Side-chain swaps in a minibinder against a DUF2225 domain-containing protein

The target was a DUF2225 domain-containing protein from Exiguobacterium, represented by this sequence: MAEHLFLKKVKCPYCLQESKTNRVLSRHIRPLEVEKDGYTTYDGPNPYLYEPTVCDHCHLVFHDSFDKVRKHNREALETNYFNQVNPDVLKGDRSYEHVILLYKFAVMTAQLSGQKPSVVAMLGMRIVWMYRLIGDTASEKEWMQRTLDKYNEVQEAYTDPIRTGLPYDQLMLRIADLSAALDYYEDARRWYGILLSSKEVSERIRNQARDHWEEFRLEHA

The starting design was a 66-residue minibinder: MTEEEREAIKKLFGRIAFLSYLMSKEELEEFFKEELTKINPDYREYATERFNSFIKKQYGPKRKKQ

In silico complex, binder last:
Amino acid sequence: MAEHLFLKKVKCPYCLQESKTNRVLSRHIRPLEVEKDGYTTYDGPNPYLYEPTVCDHCHLVFHDSFDKVRKHNREALETNYFNQVNPDVLKGDRSYEHVILLYKFAVMTAQLSGQKPSVVAMLGMRIVWMYRLIGDTASEKEWMQRTLDKYNEVQEAYTDPIRTGLPYDQLMLRIADLSAALDYYEDARRWYGILLSSKEVSERIRNQARDHWEEFRLEHA
Amino acid sequence: MTEEEREAIKKLFGRIAFLSYLMSKEELEEFFKEELTKINPDYREYATERFNSFIKKQYGPKRKKQ
């Protein structure tokens, strides 16, 4: 067993059987910096590489954030994932390229299994961060766009933070930040404007929006 | 169109939807070009129209908010 890893028992949200998956020991997790979108860099082992889990039994790719798969979502997984995936492509060392593949499968299975849209968007951000880490700017931007589209879907259908998995003010900030990163200036300006003026936005989120807007505005001055 | 041909096109588009999570737009377009040569020529225009619709929905310009 590698010195920085341990085997964690996790329950598959589809077949309900336990699998063992590597995770980074907490004493080896050494964060360095946190970027404005939440991307954290690490000194030493990278815990992002170990977040996707492959079920030893049914080969579902899942994440700790998945809820138990409901009965009405099982057919979509069977038809569109289990019948199509070759389990052999899920095996291998946790290189950045392999982990990107696993996150993409996790996005697919999250959507097919009816996971909260906030879970799907979070996984999209993981893919963005992995592409950023390996320097693939084109793929990073592609996945920023896919993730922004998901967050816009979440915003348009927003009912409450429990069903969505995300408070509304935080959702608005993520949309503003992704819009800014993709150079959608008018969209970013509009969302930051709402964040700075709305009384329903928490002080923490408003302060972040102010800082992020100032940086974006100066970059476009 | 025969039932066999209908099933082949259905299977192709199921595979395209699966691969769209894994491939870039350009890679998916190349995959489709190769698969199109295996389709009965009489239905290639139909398959192409269906693929273009999928690509537009998946990768086309998105309406920004109002």

The site was mostly helical. Target residues V85, F105, V107 and M108 formed a hydrophobic patch bordered by the polar N80, Q84 and Q111, and a more charged region included E142, R146, D149 and D187. The binder's first helix laid F18, Y21 and L22 on the patch, while Y59 in its third helix hydrogen-bonded to target R146. All structures and outcomes here were computed, and none was tested experimentally. Each variant was made from and compared with the baseline, the best design up to that point.

Following Y21→F and S24→P, the target was predicted to be bound worse than by the starting design. Y21 had rested against target V107, M108 and Q111 and hydrogen-bonded to Q111. Lacking the hydroxyl, F21 kept V107 and M108 but met K104 and W143 in a shifted pose. P24 lost the serine's faint contact with target E142, and binder Y59 lost its bond to R146. Either the missing hydroxyl or a proline-stiffened loop could have caused the shift, and the pair was dropped.

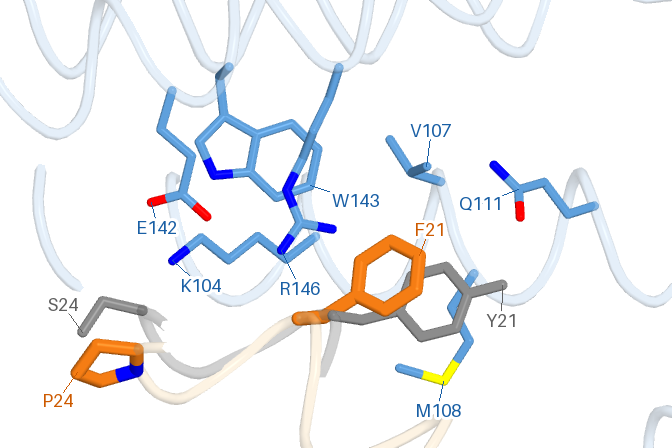
Y21→F and S24→P with target K104, V107, M108, Q111 and W143, showing old side chains in gray, new ones in orange and target residues in blue. Only one of the repeated predictions is pictured each time, with dashes for its possible hydrogen bonds; the discussion ignores those that don't recur across predictions.

G14→A with Y59→F, compared with the baseline, was predicted to enhance affinity. In the first helix, A14 kept the backbone hydrogen bond to target Q84. F59 lay against target R146 instead of hydrogen-bonding to it, and the backbone of binder M23 gained a bond to that arginine. Alanine may have steadied the helix, and an aromatic face can suit arginine, but neither swap was tested alone. Both entered the baseline.

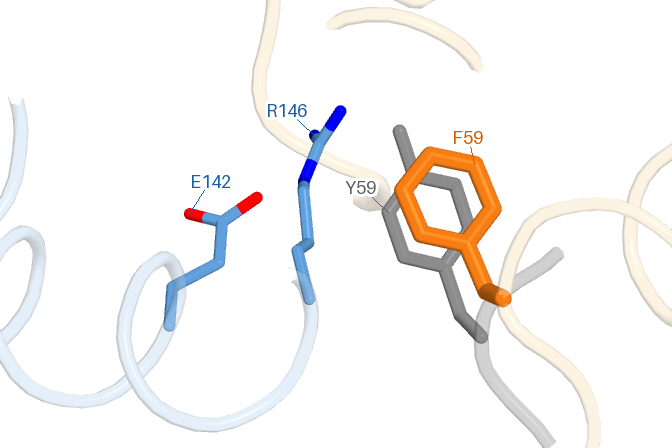
Y59→F with target E142 and R146.

Versus the baseline, the K57→E variant was predicted to be about as good a binder. Neither residue at this third-helix position made lasting contact with the target, which probably explained why reversing the charge mattered so little. K57 was retained.

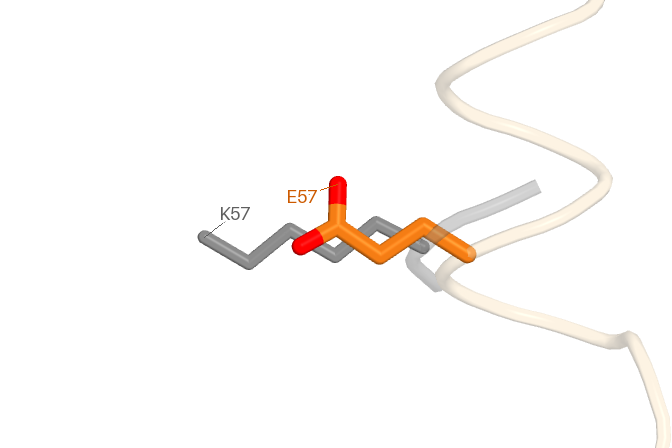
K57→E, with no target residue near enough to draw.

Carrying F18→D and M23→N, the binder was expected to attach far less firmly. F18 had nestled among target Q84, V85, F105 and M108, and loop residue M23 had bonded to R146 through its backbone. The variant could not be placed reliably on the target and was discarded. Burying a carboxylate in a hydrophobic patch was a likely cost, although the loop swap may have contributed.

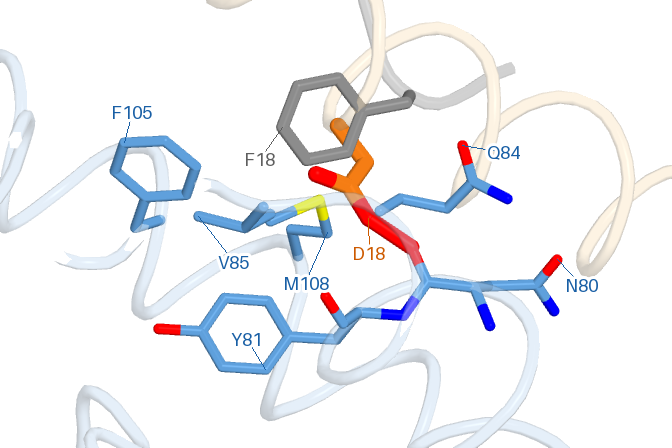
F18→D with target Q84, V85, F105 and M108.

The F18→A variant bound the target far worse, according to the prediction. No dependable binding arrangement emerged, and F18 stayed. Because alanine introduced no charge and nothing else was swapped, removing the ring that covered target V85, F105 and M108 appeared sufficient to undo the interface.

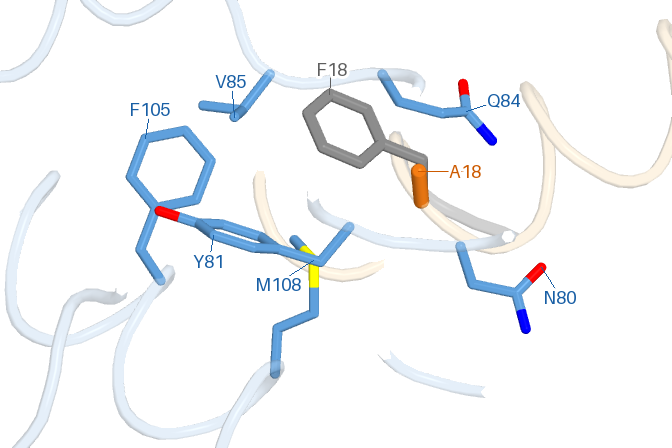
F18→A, overlaid on the earlier design's pose, with target Q84, V85, F105 and M108.

Where Q66→E was made, predicted affinity was roughly preserved. The binder's terminal glutamine had touched target Y184, Y185 and E186 and hydrogen-bonded to the E186 backbone. Glutamate held none of these contacts, perhaps because that stretch of the target was acidic, and binder R15 lost a hydrogen bond to Q84. These interactions seemed to contribute little, and the baseline stood.

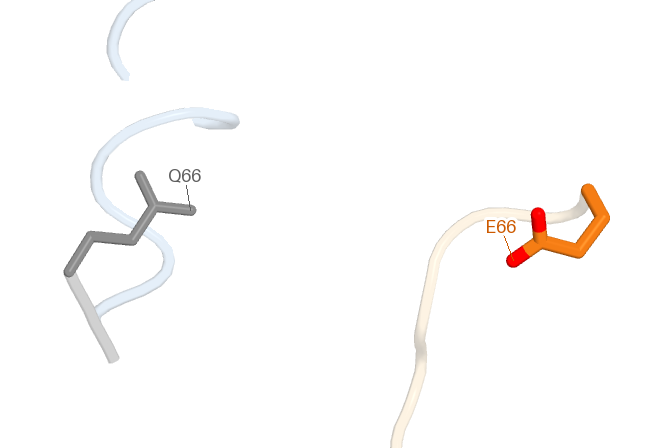
Q66→E, with the old binder overlaid on the new pose and no target residue within drawing range.

Following Y21→Q and F59→Y, the target was predicted to be bound far worse than by the baseline. Q21 reached only M108, where tyrosine had also covered target V107 and Q111. The restored Y59 merely grazed E142 and R146, and binder M23 lost its backbone bond to R146. A new contact between binder L22 and target K104 did not make up the difference. Poorer packing at either swapped position could have been responsible, and neither swap was kept.

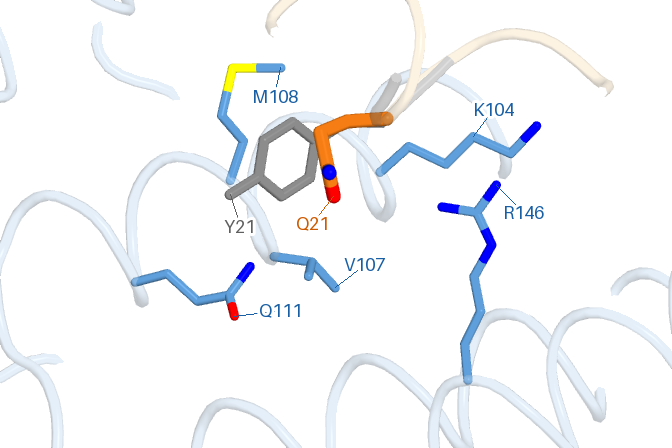
Y21→Q with target K104, V107, M108 and Q111.

R63→L, compared with the baseline, was predicted to leave affinity about the same. In the binder's tail, R63 had leaned on target Y184 and formed a salt bridge with D187. Leucine made no persistent contact, and binder R15 again lost a bond to Q84. Salt bridges on flexible, exposed segments often yield little net energy, which may have applied here. The swap was not adopted.

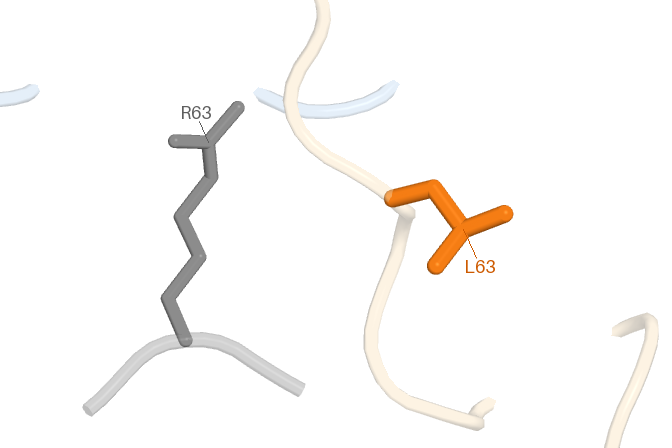
R63→L, with the old binder overlaid on the new pose and no target residue close enough to show.

Versus the baseline, the variant with R15→L and Y21→E was predicted to be much the weaker binder. R15, in the first helix, had hydrogen-bonded to target Q84, and Y21 had covered V107, M108 and Q111. The variant had no trustworthy pose and was rejected. A leucine side chain cannot form hydrogen bonds, and glutamate would bring charge to a nonpolar surface, so both swaps were plausible causes.

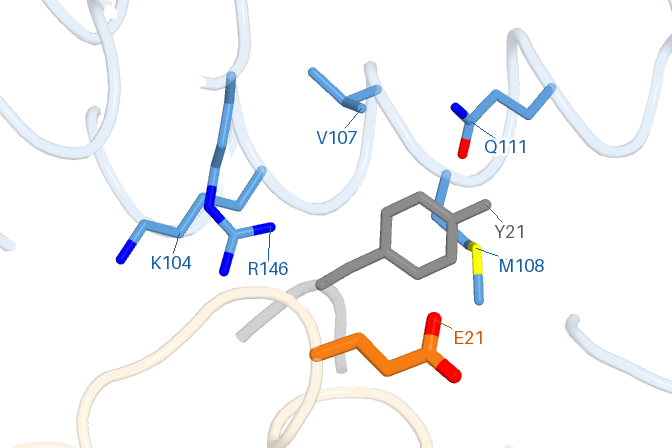
Y21→E with target K104, V107, M108 and Q111.

Carrying K62→A, the binder was expected to attach with about equal firmness. This tail lysine had formed a salt bridge with target D149 in the starting design but had no stable partner in the current baseline. Alanine only brushed Q145, D149 and N152, so there was apparently little to lose or gain. K62 remained.

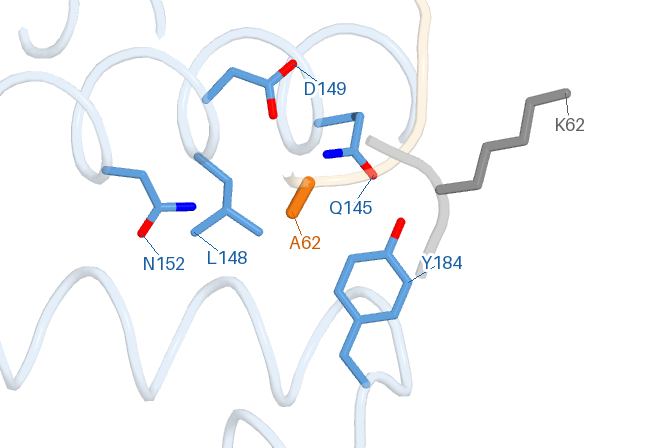
K62→A, with the old binder overlaid on the new pose, beside target Q145, D149 and N152.

The variant with L22→K and R63→V bound the target far worse in the prediction. L22 had sat against target F105 and R63 against Y184 and D187, but the new complex was too uncertain to assign contacts. Since R63 had already been replaced by leucine at little cost, the charge introduced beside F105 was the likelier cause. Both swaps were set aside.

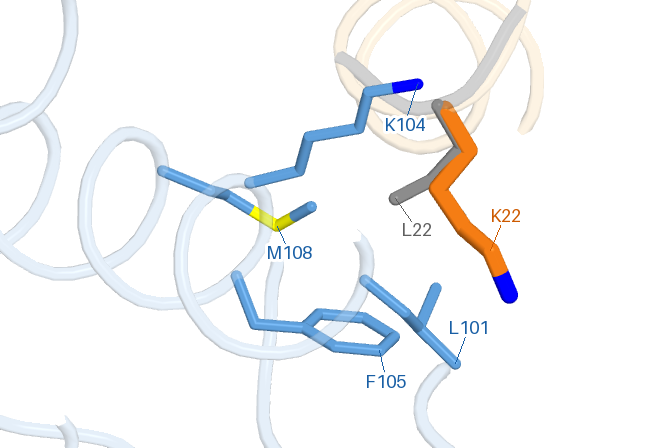
L22→K, overlaid on the earlier design's pose, with target L101, K104, F105 and M108.

Where F18→H and L22→E were made, predicted affinity fell steeply. Both original residues had contacted target F105, and without them the binder found no well-defined position. Histidine is aromatic but smaller and more polar than phenylalanine, and glutamate is charged, so the helix face had probably become too polar for the patch. The baseline was unchanged.

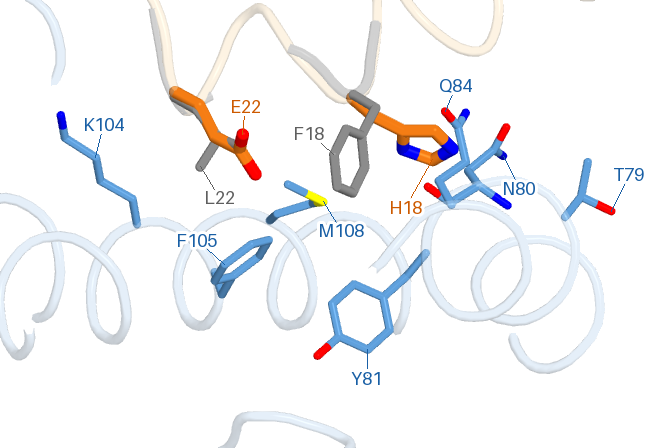
F18→H and L22→E, overlaid on the earlier design's pose, with target Y81, Q84, K104, F105 and M108.

Following A14→I and F18→R, the target was expected to be bound far worse than by the baseline. A14 had bonded through its backbone to target Q84, next to the surface occupied by F18. No reliable pose was obtained, and the pair was dropped. Arginine offered bulk but put a charge where a nonpolar ring had been, while the branched isoleucine might also have crowded the edge of the site.

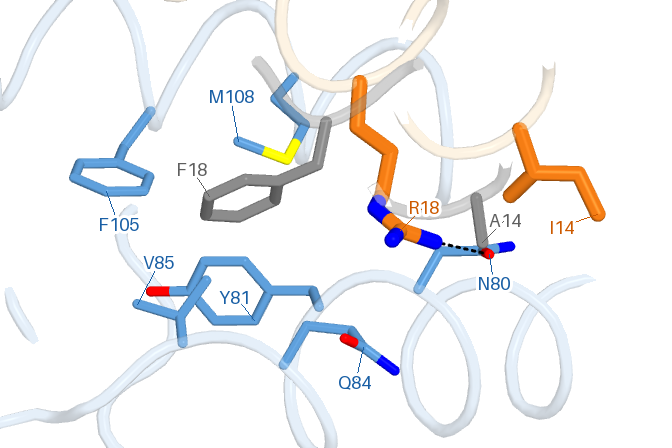
F18→R and A14→I with target N80, Y81, Q84, V85, F105 and M108.

Y21→K, compared with the baseline, was predicted to reduce affinity sharply. Like glutamine before it, lysine retained target M108 but lost V107 and Q111, while binder L22 picked up K104. This single swap isolated the importance of position 21, where a flexible, charged chain seemed a poor substitute for a broad ring. Y21 was retained.

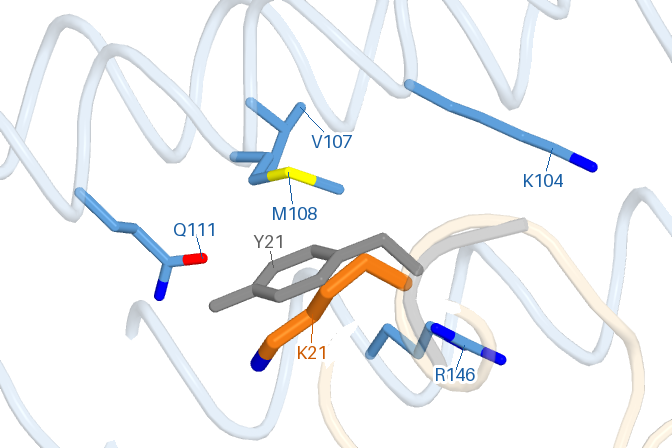
Y21→K with target K104, V107, M108 and Q111.

Versus the baseline, the variant with L22→Q and F59→W was computed to be by far the weaker binder. Q22 still met target F105 and added contact with K104 and a hydrogen bond to the L101 backbone. W59 only skimmed E142 and R146, where phenylalanine had settled against the arginine. The new bond may not have repaid the cost of removing an amide from water, or the larger ring may have fitted poorly. Neither swap was carried forward.

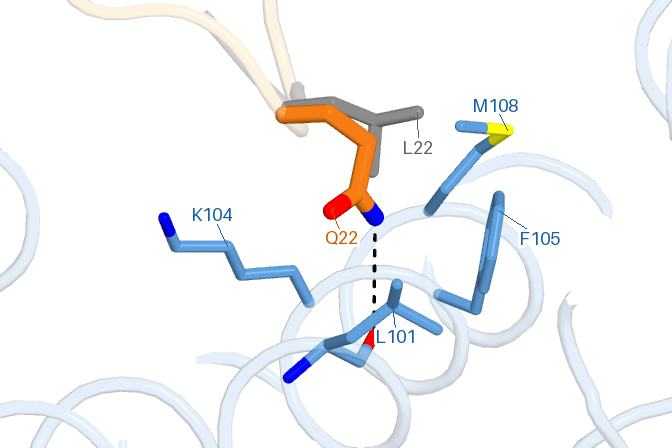
L22→Q with target L101, K104, F105 and M108.

Carrying F18→T and M23→H, the binder was predicted to attach much less firmly. No credible pose replaced the one in which F18 filled the hydrophobic patch and the M23 backbone bonded to target R146. Threonine, like alanine, was probably too small to stand in for the ring, although a contribution from histidine could not be excluded. The variant was discarded.

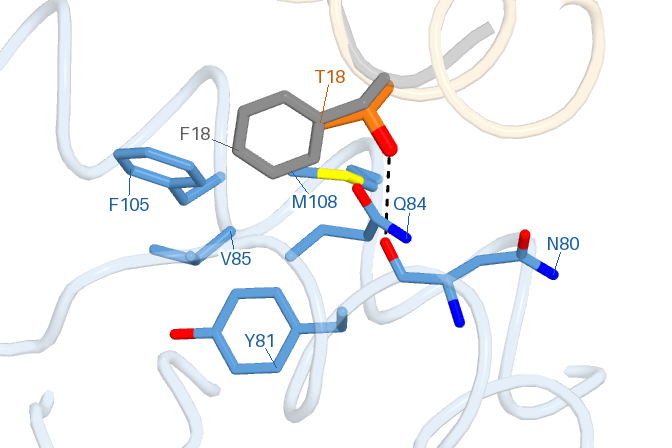
F18→T with target Q84, V85, F105 and M108.

The A17→T variant bound the target better, as modelled. Alanine at this first-helix position had made no sustained contact, whereas threonine rested on target N80. Binder A14 also gained contact with T79, and F18 with N80 and Y81. The slightly larger side chain appeared to extend the interface along its polar rim, where a hydroxyl could stay hydrated. This variant became the baseline.

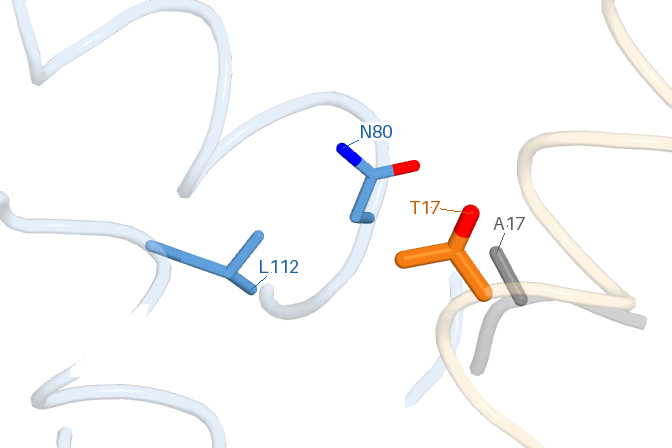
A17→T with target N80 and L112.

Where F18→Y and Y21→F were made, predicted affinity climbed. Y18 kept target Q84, V85, F105 and M108 while giving up N80 and Y81, and F21 covered V107, M108 and Q111 as tyrosine had. Binder Q58 gained a hydrogen bond to Q111, and Q66 gained contact with Y184 and a bond to the Y185 backbone. Keeping both rings probably preserved the core packing, but the contacts did not reveal which swap supplied the gain. Both were kept. The earlier loss with Y21→F may therefore have reflected the accompanying proline or the different surrounding sequence.

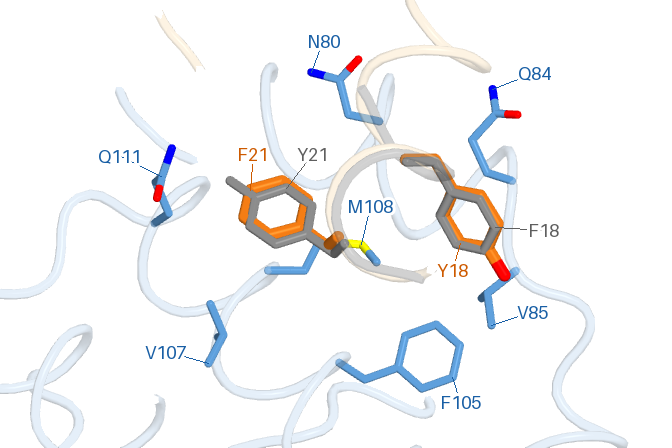
F18→Y and Y21→F with target Q84, V85, F105, V107, M108 and Q111.

The best design combined G14→A, A17→T, F18→Y, Y21→F and Y59→F. It had a confidently modelled interface and was predicted to bind far better than the starting design. Its sequence was: MTEEEREAIKKLFARITYLSFLMSKEELEEFFKEELTKINPDYREYATERFNSFIKKQFGPKRKKQ

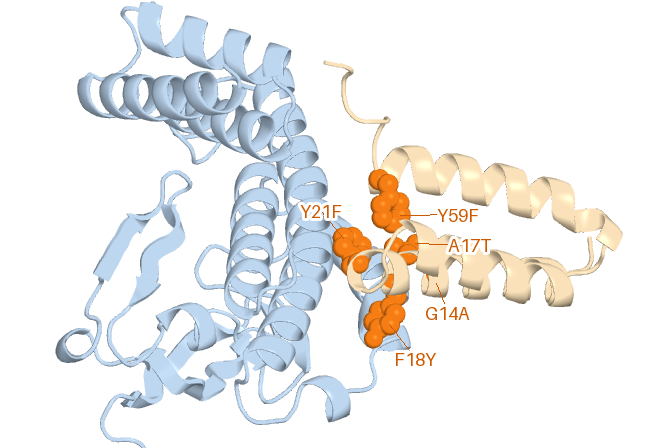
The whole final complex, with the target in pale blue, the binder in pale orange and side chains that differ from the start as orange spheres.

Overall, the predictions favored a helix presenting aromatic rings at binder positions 18 and 21 and leucine at 22 to the target patch of V85, F105, V107 and M108. Phenylalanine or tyrosine served at either aromatic position, with Y18 and F21 the best pairing tried. At the rim, they favored A14 against target T79 and T17 against N80, with R15 hydrogen-bonding to Q84. Target R146 was best accommodated by binder F59 together with backbone bonds from S20 and M23, although the evidence for positions 14, 15 and 59 came only from paired swaps.

The predictions disfavored small, charged or strongly polar residues at binder position 18 and flexible polar or charged ones at 21. Paired swaps also argued against polar or charged residues at 22, even when they added a hydrogen bond, and against tyrosine or tryptophan at 59. Swaps at 57, 62, 63 and 66 made little difference, so predicted binding appeared to rest mainly on keeping the hydrophobic patch well covered and free of buried charge.